# Pairing a minibinder with a strand of an aldo/keto reductase

A tryptophan marks this site, offering its broad ring from a loop just beyond the end of a strand. The target is an aldo/keto reductase from Bacillales, possibly a single domain of it, and the binder is an 89-residue miniprotein.

Target sequence: MSLKDTITLANGVEMPRVGFGVWQVKDGEEAVNSVKWALETGYISIDTAAAYKNEAGVGKAIKESGINREDLFVTTKLWNSEQGYESTLKAFDASLDKLGLDYVDLYLIHWPVEGKTQDTWRAFEKLYKDKKSTCDRCL

Starting binder: DFSRIRWLRVYGENPDEDGERRLVRVDLFFDGDRLEAVLVDDDGRVSDRAEAENAEELAVEFDVNDATNRVESVTVTVDGREYRLDLPQ

The predicted pose of the binder on its target:
Amino acid sequence: MSLKDTITLANGVEMPRVGFGVWQVKDGEEAVNSVKWALETGYISIDTAAAYKNEAGVGKAIKESGINREDLFVTTKLWNSEQGYESTLKAFDASLDKLGLDYVDLYLIHWPVEGKTQDTWRAFEKLYKDKKSTCDRCL
Amino acid sequence: DFSRIRWLRVYGENPDEDGERRLVRVDLFFDGDRLEAVLVDDDGRVSDRAEAENAEELAVEFDVNDATNRVESVTVTVDGREYRLDLPQ
């Protein structure tokens, strides 16, 4: 299995089969070095989350790598406290700002919050329509 | 060399009756010389897990049932030792 092998999602998006996860990696130099190593090694899918608190380091590593953004698959996740229509949109913008990206390939609900899923989904649909996420339900 | 890795996620897929694809995955957590593999089914539920030591060589194989074309288990090979993780169905 190559690190570049993909699965075709329901909307036709190609998602790499192997993802490099940064859970428990500290933001700053550790996150930058870890992700740079992964990209240099050949990983093309980076999996972070707002709750990991290291999106800035992930974004810096991606920018410094010089790899075309379109060749990478970047995932981040919405934390429980930010669910709801307006709060999701604000949290997503904060994640993009930290990552330094114009879009993510996949945006996930980290843990669903009862009673807020419909409003959160409405926000995800808007982000998809605005092309700020290329897939938010394909899992 | 897995000394620089904290976590990997490896996807497999099941066919759906409606032609959609559903994802099965193995999450691999590395902590020092220990490895934990957690199998998550296509409903997002943890179905099995295994622990191993000294993960210098690692392979993940999704074992597909030929009759159903669905993943029935995942074999994780760690340094030549096989660990079978089973799906609940």

The binder's first strand pairs with the target's strand: Trp7, Arg9 and Tyr11 make backbone hydrogen bonds to target Gly21, Gly19 and Arg17. Binder Phe29 rests against the tryptophan, target Trp23. Every structure and every effect on binding here comes from computation, with no experiment behind it. Each variant is built on the best design so far, called the parent.

## The paired strand

What happens if we change binder Trp7 to Gln? Predicted affinity rises, and this variant becomes the parent. Glutamine keeps the backbone bond and packing with target Gly21, while giving up the ring's contacts with target Asp47 and Tyr52. A slimmer, polar side chain may suit these partly polar surroundings better.

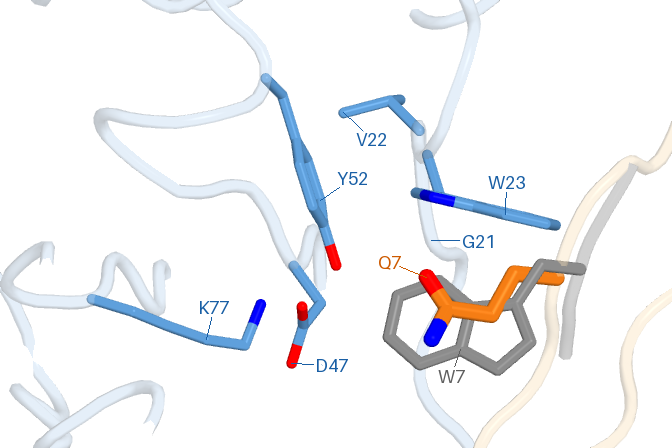
Binder Trp7 to Gln near target Gly21, Asp47 and Tyr52, with the old side chain gray, the new one orange and target residues blue. These views use one predicted model apiece and draw its polar contacts as dashes; the discussion ignores those that don't recur across predictions.

How about reversing a charge farther along, binder Glu13 to Lys? Predicted affinity holds about level, so the parent stays. Both side chains lie against target Ile7, and lysine adds a hydrogen bond to the backbone of target Thr8 without evident benefit.

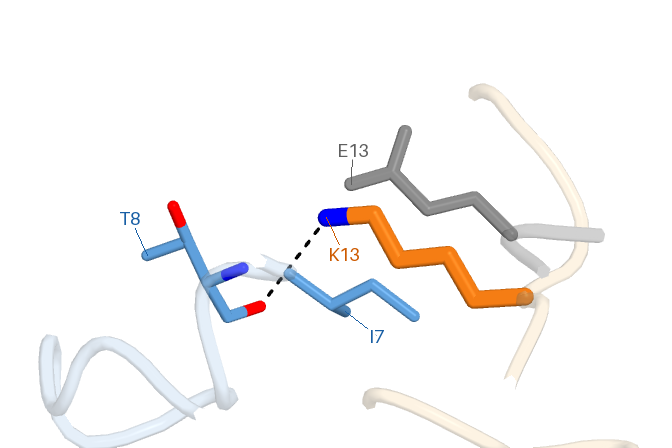
Binder Glu13 to Lys beside target Ile7 and Thr8.

With target Asp47 nearby, what would you expect from binder Gln7 to Arg? The substitution is computed to be highly unfavorable. Glutamine sits against target Gly21, but the arginine variant cannot be placed reliably, leaving no contacts to interpret.

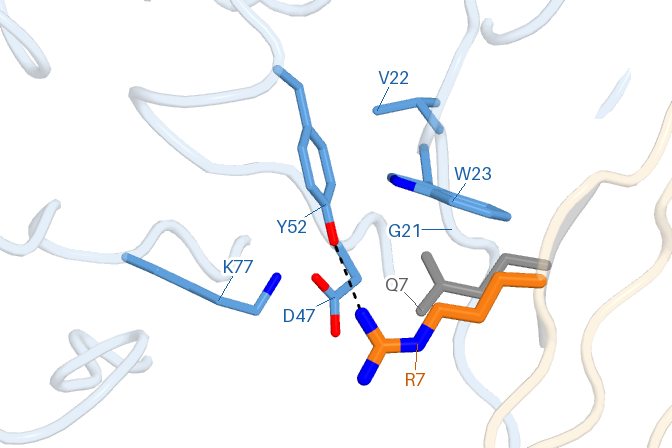
Binder Gln7 to Arg near target Gly21, Asp47 and Lys77.

And if we shorten binder Arg9 to Ala? This is expected to enhance affinity, and it is carried forward. The backbone bond to target Gly19 survives, while a salt bridge to target Asp47 and a close approach to positive target Lys77 both disappear. Elsewhere, binder Gln7 and Tyr11 gain hydrogen bonds to target Tyr52 and Asp47, respectively, and binder Val46 meets target Trp111. Arginine's bulk and repulsion may have cost more than its salt bridge repaid.

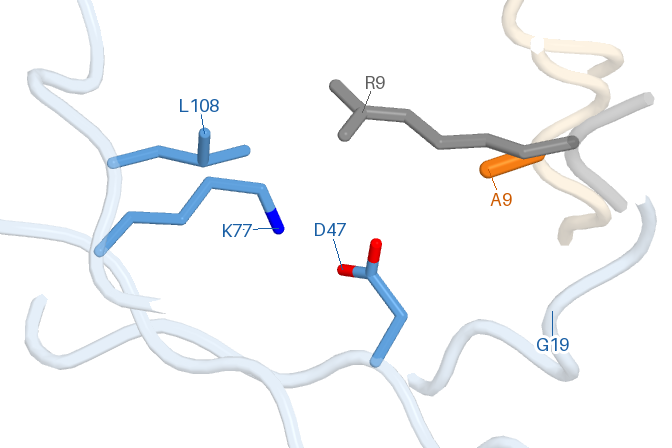
Binder Arg9 to Ala near target Gly19, Asp47 and Lys77.

With that neighboring arginine gone, how does binder Gln7 to Arg fare? Predicted affinity again falls steeply, and no trustworthy pose emerges. The parent's glutamine now hydrogen-bonds to target Tyr52 and the backbone of target Val22 and Trp23. Arginine may be too long for this niche, or repelled by target Lys77.

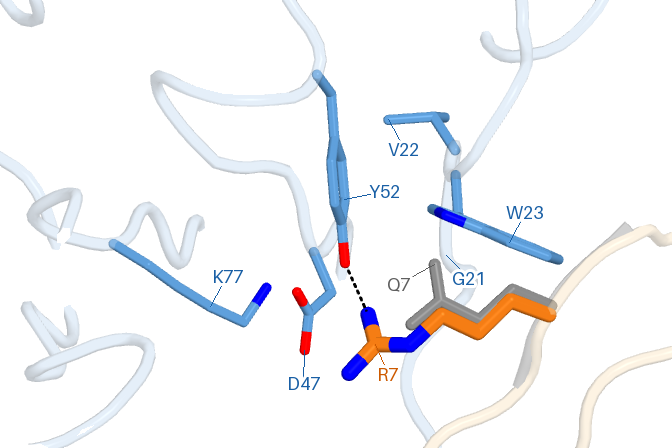
Binder Gln7 to Arg beside target Val22, Trp23 and Tyr52.

What if we trim further, binder Ala9 to Gly? The variant is expected to be a weaker binder. Contacts do not explain this, since the bond to target Gly19 persists. Glycine's flexibility may make the strand harder to hold in shape.

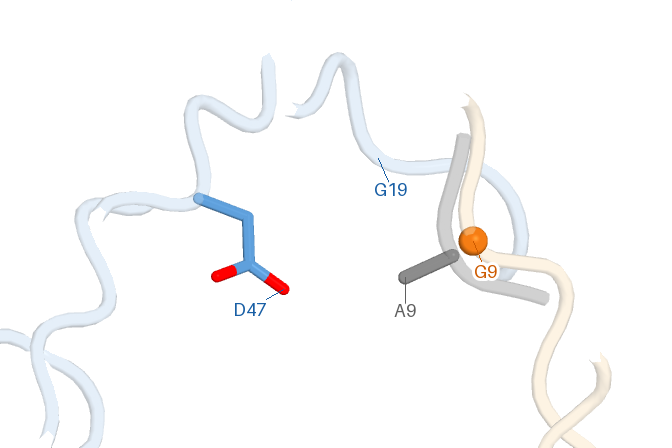
Binder Ala9 to Gly beside target Gly19 and Asp47.

## The second and third strands

Where does binder Arg25 to Ala take us? Predicted affinity falls. Arginine only grazes target Leu108, and alanine makes no lasting contact. So small a difference explains little, though longer-range attraction to target Asp47 could contribute.

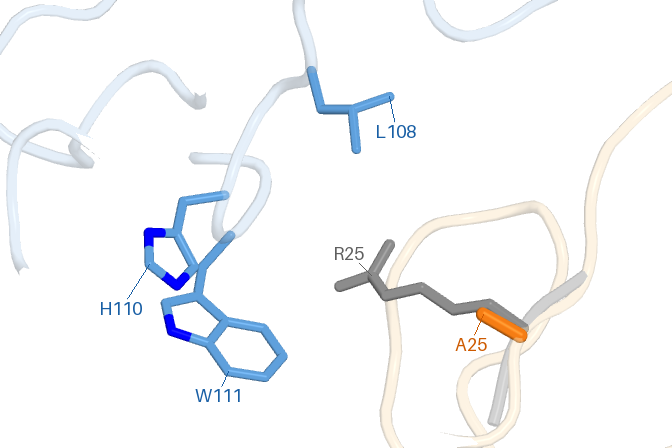
Binder Arg25 to Ala near target Leu108, His110 and Trp111.

On the third strand, what comes of binder Val40 to Tyr? The substitution is computed to be favorable and joins the parent. Valine scarcely reaches target Trp111, whereas tyrosine packs against it, a plausible source of the gain. Binder Arg25 also forms a salt bridge with target Asp47, despite nearing target Lys77, as binder Tyr11 loses its bond to that aspartate.

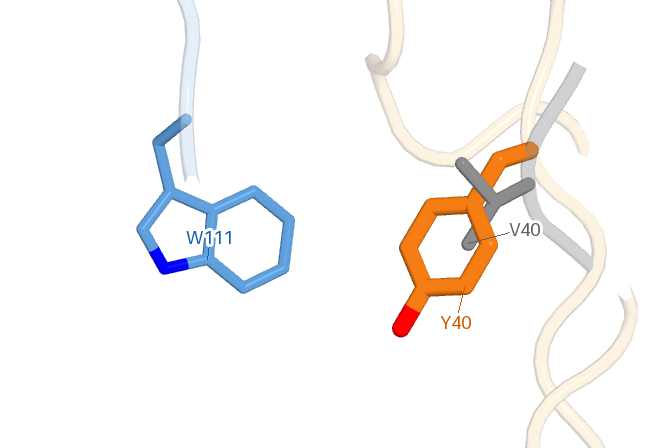
Binder Val40 to Tyr beside target Trp111.

How does the target receive binder Leu23 to Arg? This is expected to reduce affinity. Arginine retains leucine's contacts with target Ile7 and Met15, reaches target Leu9 and Leu106, and forms a salt bridge with target Asp136. Placing a charge among so many nonpolar groups probably outweighs those additions.

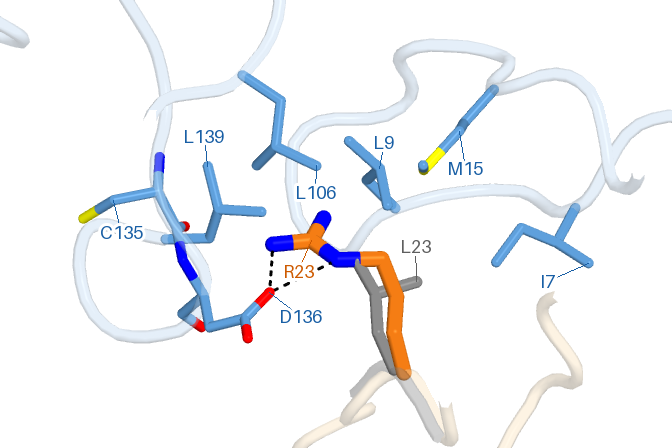
Binder Leu23 to Arg among target Ile7, Leu9, Met15, Leu106 and Asp136.

## Both ends of the strand pairing

What follows from combining binder Gly12 to Leu with Glu13 to Gln? Predicted affinity falls sharply. Leucine, like glycine, only brushes target Ile7, and glutamine loosens the packing that glutamate had there. Farther away, binder Arg25 loses its salt bridge, and binder Tyr40 and Val46 leave target Trp111. The binder seems to shift, but we cannot assign that to either substitution alone.

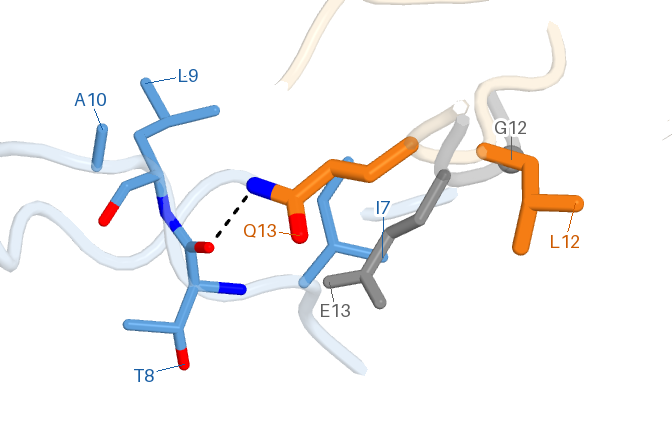
Binder Gly12 to Leu and Glu13 to Gln near target Ile7, Thr8, Leu9 and Ala10.

What about binder Leu8 to Ala together with Phe29 to Arg? This variant is expected to be a far weaker binder, with no dependable placement on the target. In the parent, leucine contacts target Tyr43 and phenylalanine contacts target Trp23. Disturbing either or both could be responsible.

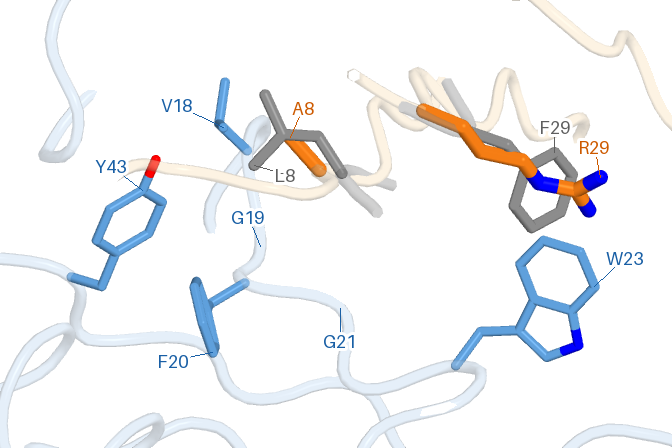
Binder Leu8 to Ala and Phe29 to Arg near target Phe20, Trp23 and Tyr43.

Suppose we pair binder Gln7 to Glu with Glu57 to Arg: which way does it go? Computed affinity hardly moves, and the parent is retained. Glutamate has nearly glutamine's shape and keeps bonds to target Gly21, Trp23 and Tyr52, although it brings negative charge near target Asp47. Binder position 57 has no stable target contact in either form.

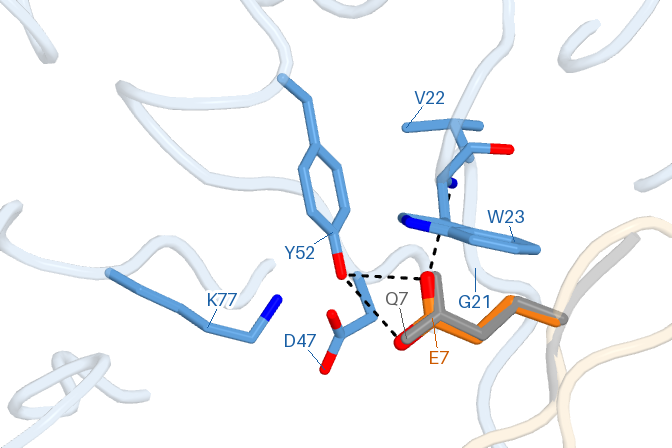
Binder Gln7 to Glu near target Trp23, Asp47 and Tyr52.

What do you predict for binder Leu8 to Ala alongside Leu23 to Ala? Predicted affinity rises, and both substitutions are carried forward. Position 8 gives up its packing on target Tyr43, while position 23 trades contacts with target Ile7 and Met15 for a backbone hydrogen bond to target Cys138. Binder Tyr11 gains packing against target Arg17 and Leu139.

Smaller side chains may let the backbones settle closer, though the credit belongs to the pair. Since binder Ala8 is tolerated here, Phe29 to Arg becomes the likelier cause of the earlier lost pose.

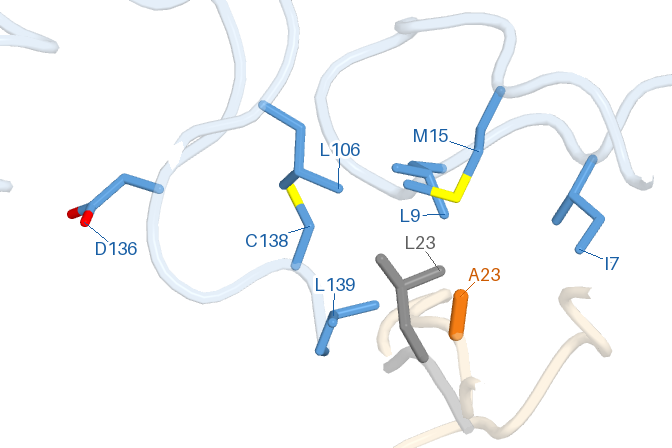
Binder Leu23 to Ala near target Ile7, Met15, Cys138 and Leu139.

## The flanking loop and the sheet

Out in a binder loop, what is the effect of Asp43 to Glu plus Arg45 to Phe? Predicted affinity is essentially unchanged, so neither is kept. Either acid only skims target Pro112, and phenylalanine leans on that proline as arginine does.

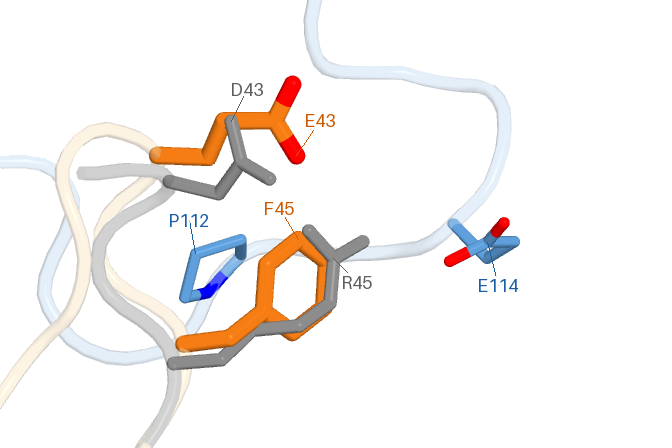
Binder Asp43 to Glu and Arg45 to Phe near target Pro112 and Glu114.

Back on the first strand, how does binder Gly12 to Val do? It is expected to reduce affinity greatly, and its bound position is uncertain. Glycine lies lightly against target Ile7 and Arg17. Together with the earlier leucine variant, this suggests that the position lacks room for a side chain or needs glycine's backbone freedom.

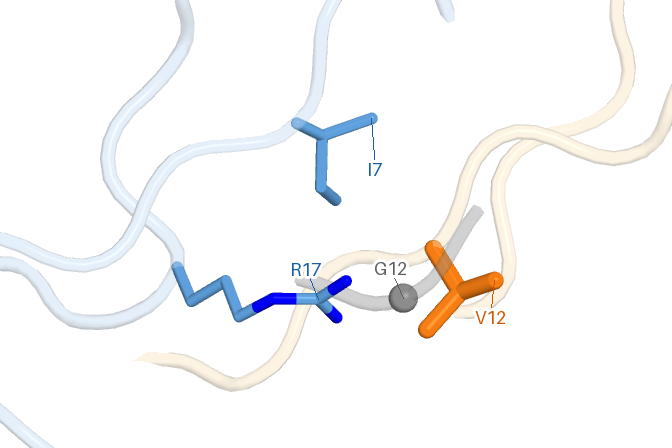
Binder Gly12 to Val, laid onto the parent's pose, near target Ile7 and Arg17.

What does binder Gln7 to Glu do by itself in this parent? It is computed to be about neutral, and glutamine stays. The hydrogen bonds to target Gly21, Val22, Trp23 and Tyr52 all persist despite the like charge of target Asp47. Size and hydrogen bonding appear to matter more here than neutrality.

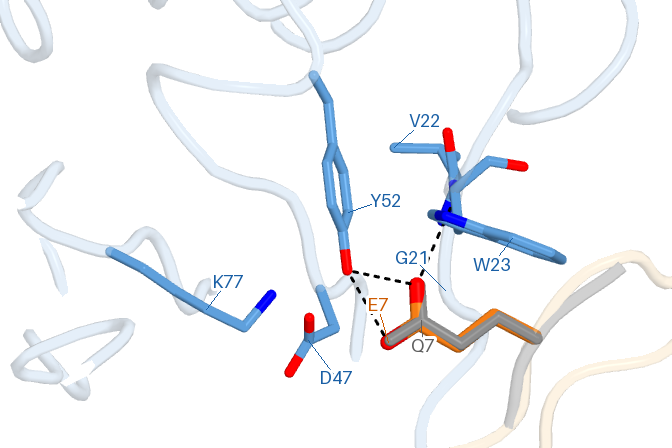
Binder Gln7 to Glu among target Gly21, Val22, Trp23, Asp47 and Tyr52.

And a nonpolar substitution on the second strand, binder Glu20 to Ile? Predicted affinity falls a long way. Both residues pack against target Ala10, but neighboring binder Arg21 loses its own packing there and its hydrogen bond to the backbone of target Thr8. The branched side chain may push that neighbor out of position.

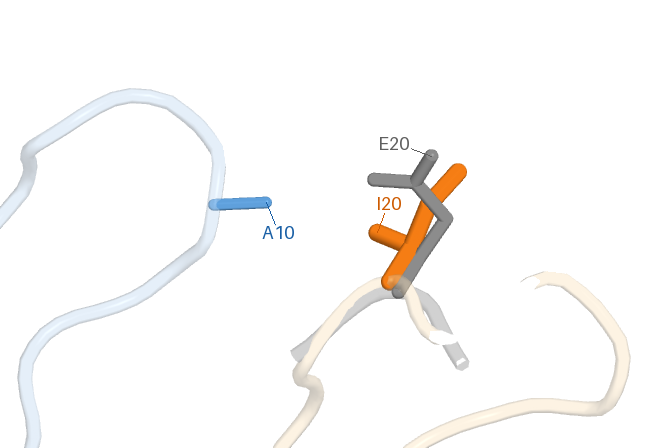
Binder Glu20 to Ile beside target Ala10.

## The whole interface

The best design carries Trp7 to Gln, Leu8 to Ala, Arg9 to Ala, Leu23 to Ala and Val40 to Tyr. It is expected to be a much stronger binder than the starting design, and its interface is modelled with confidence.

Final binder: DFSRIRQAAVYGENPDEDGERRAVRVDLFFDGDRLEAVLYDDDGRVSDRAEAENAEELAVEFDVNDATNRVESVTVTVDGREYRLDLPQ

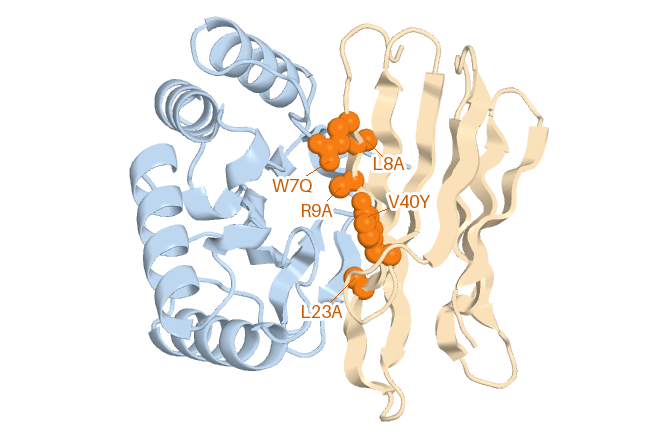
The final complex, with the target pale blue, the binder pale orange and side chains that differ from the start as orange spheres.

So what does this target want? The predictions favor backbone pairing, with binder positions 7, 9 and 11 bonded to target Gly21, Gly19 and Arg17, and binder positions 21 and 23 bonded to target Ala10 and Cys138. On those binder strands they favor a medium-sized polar residue, glutamine or glutamate, at 7, alanine at 9, and alanines at 8 and 23 together. Around that core, they favor binder Tyr40 against target Trp111, Arg25 near target Asp47, and probably an aromatic ring at binder position 29 against target Trp23.

In the binder, the predictions argue against arginine at 7, 9 or 23, glycine at 9, enlarging Gly12, and exchanging Glu20 for isoleucine. A salt bridge or extra packing appears worthwhile only when the side chain suits its surroundings and lets the backbones meet.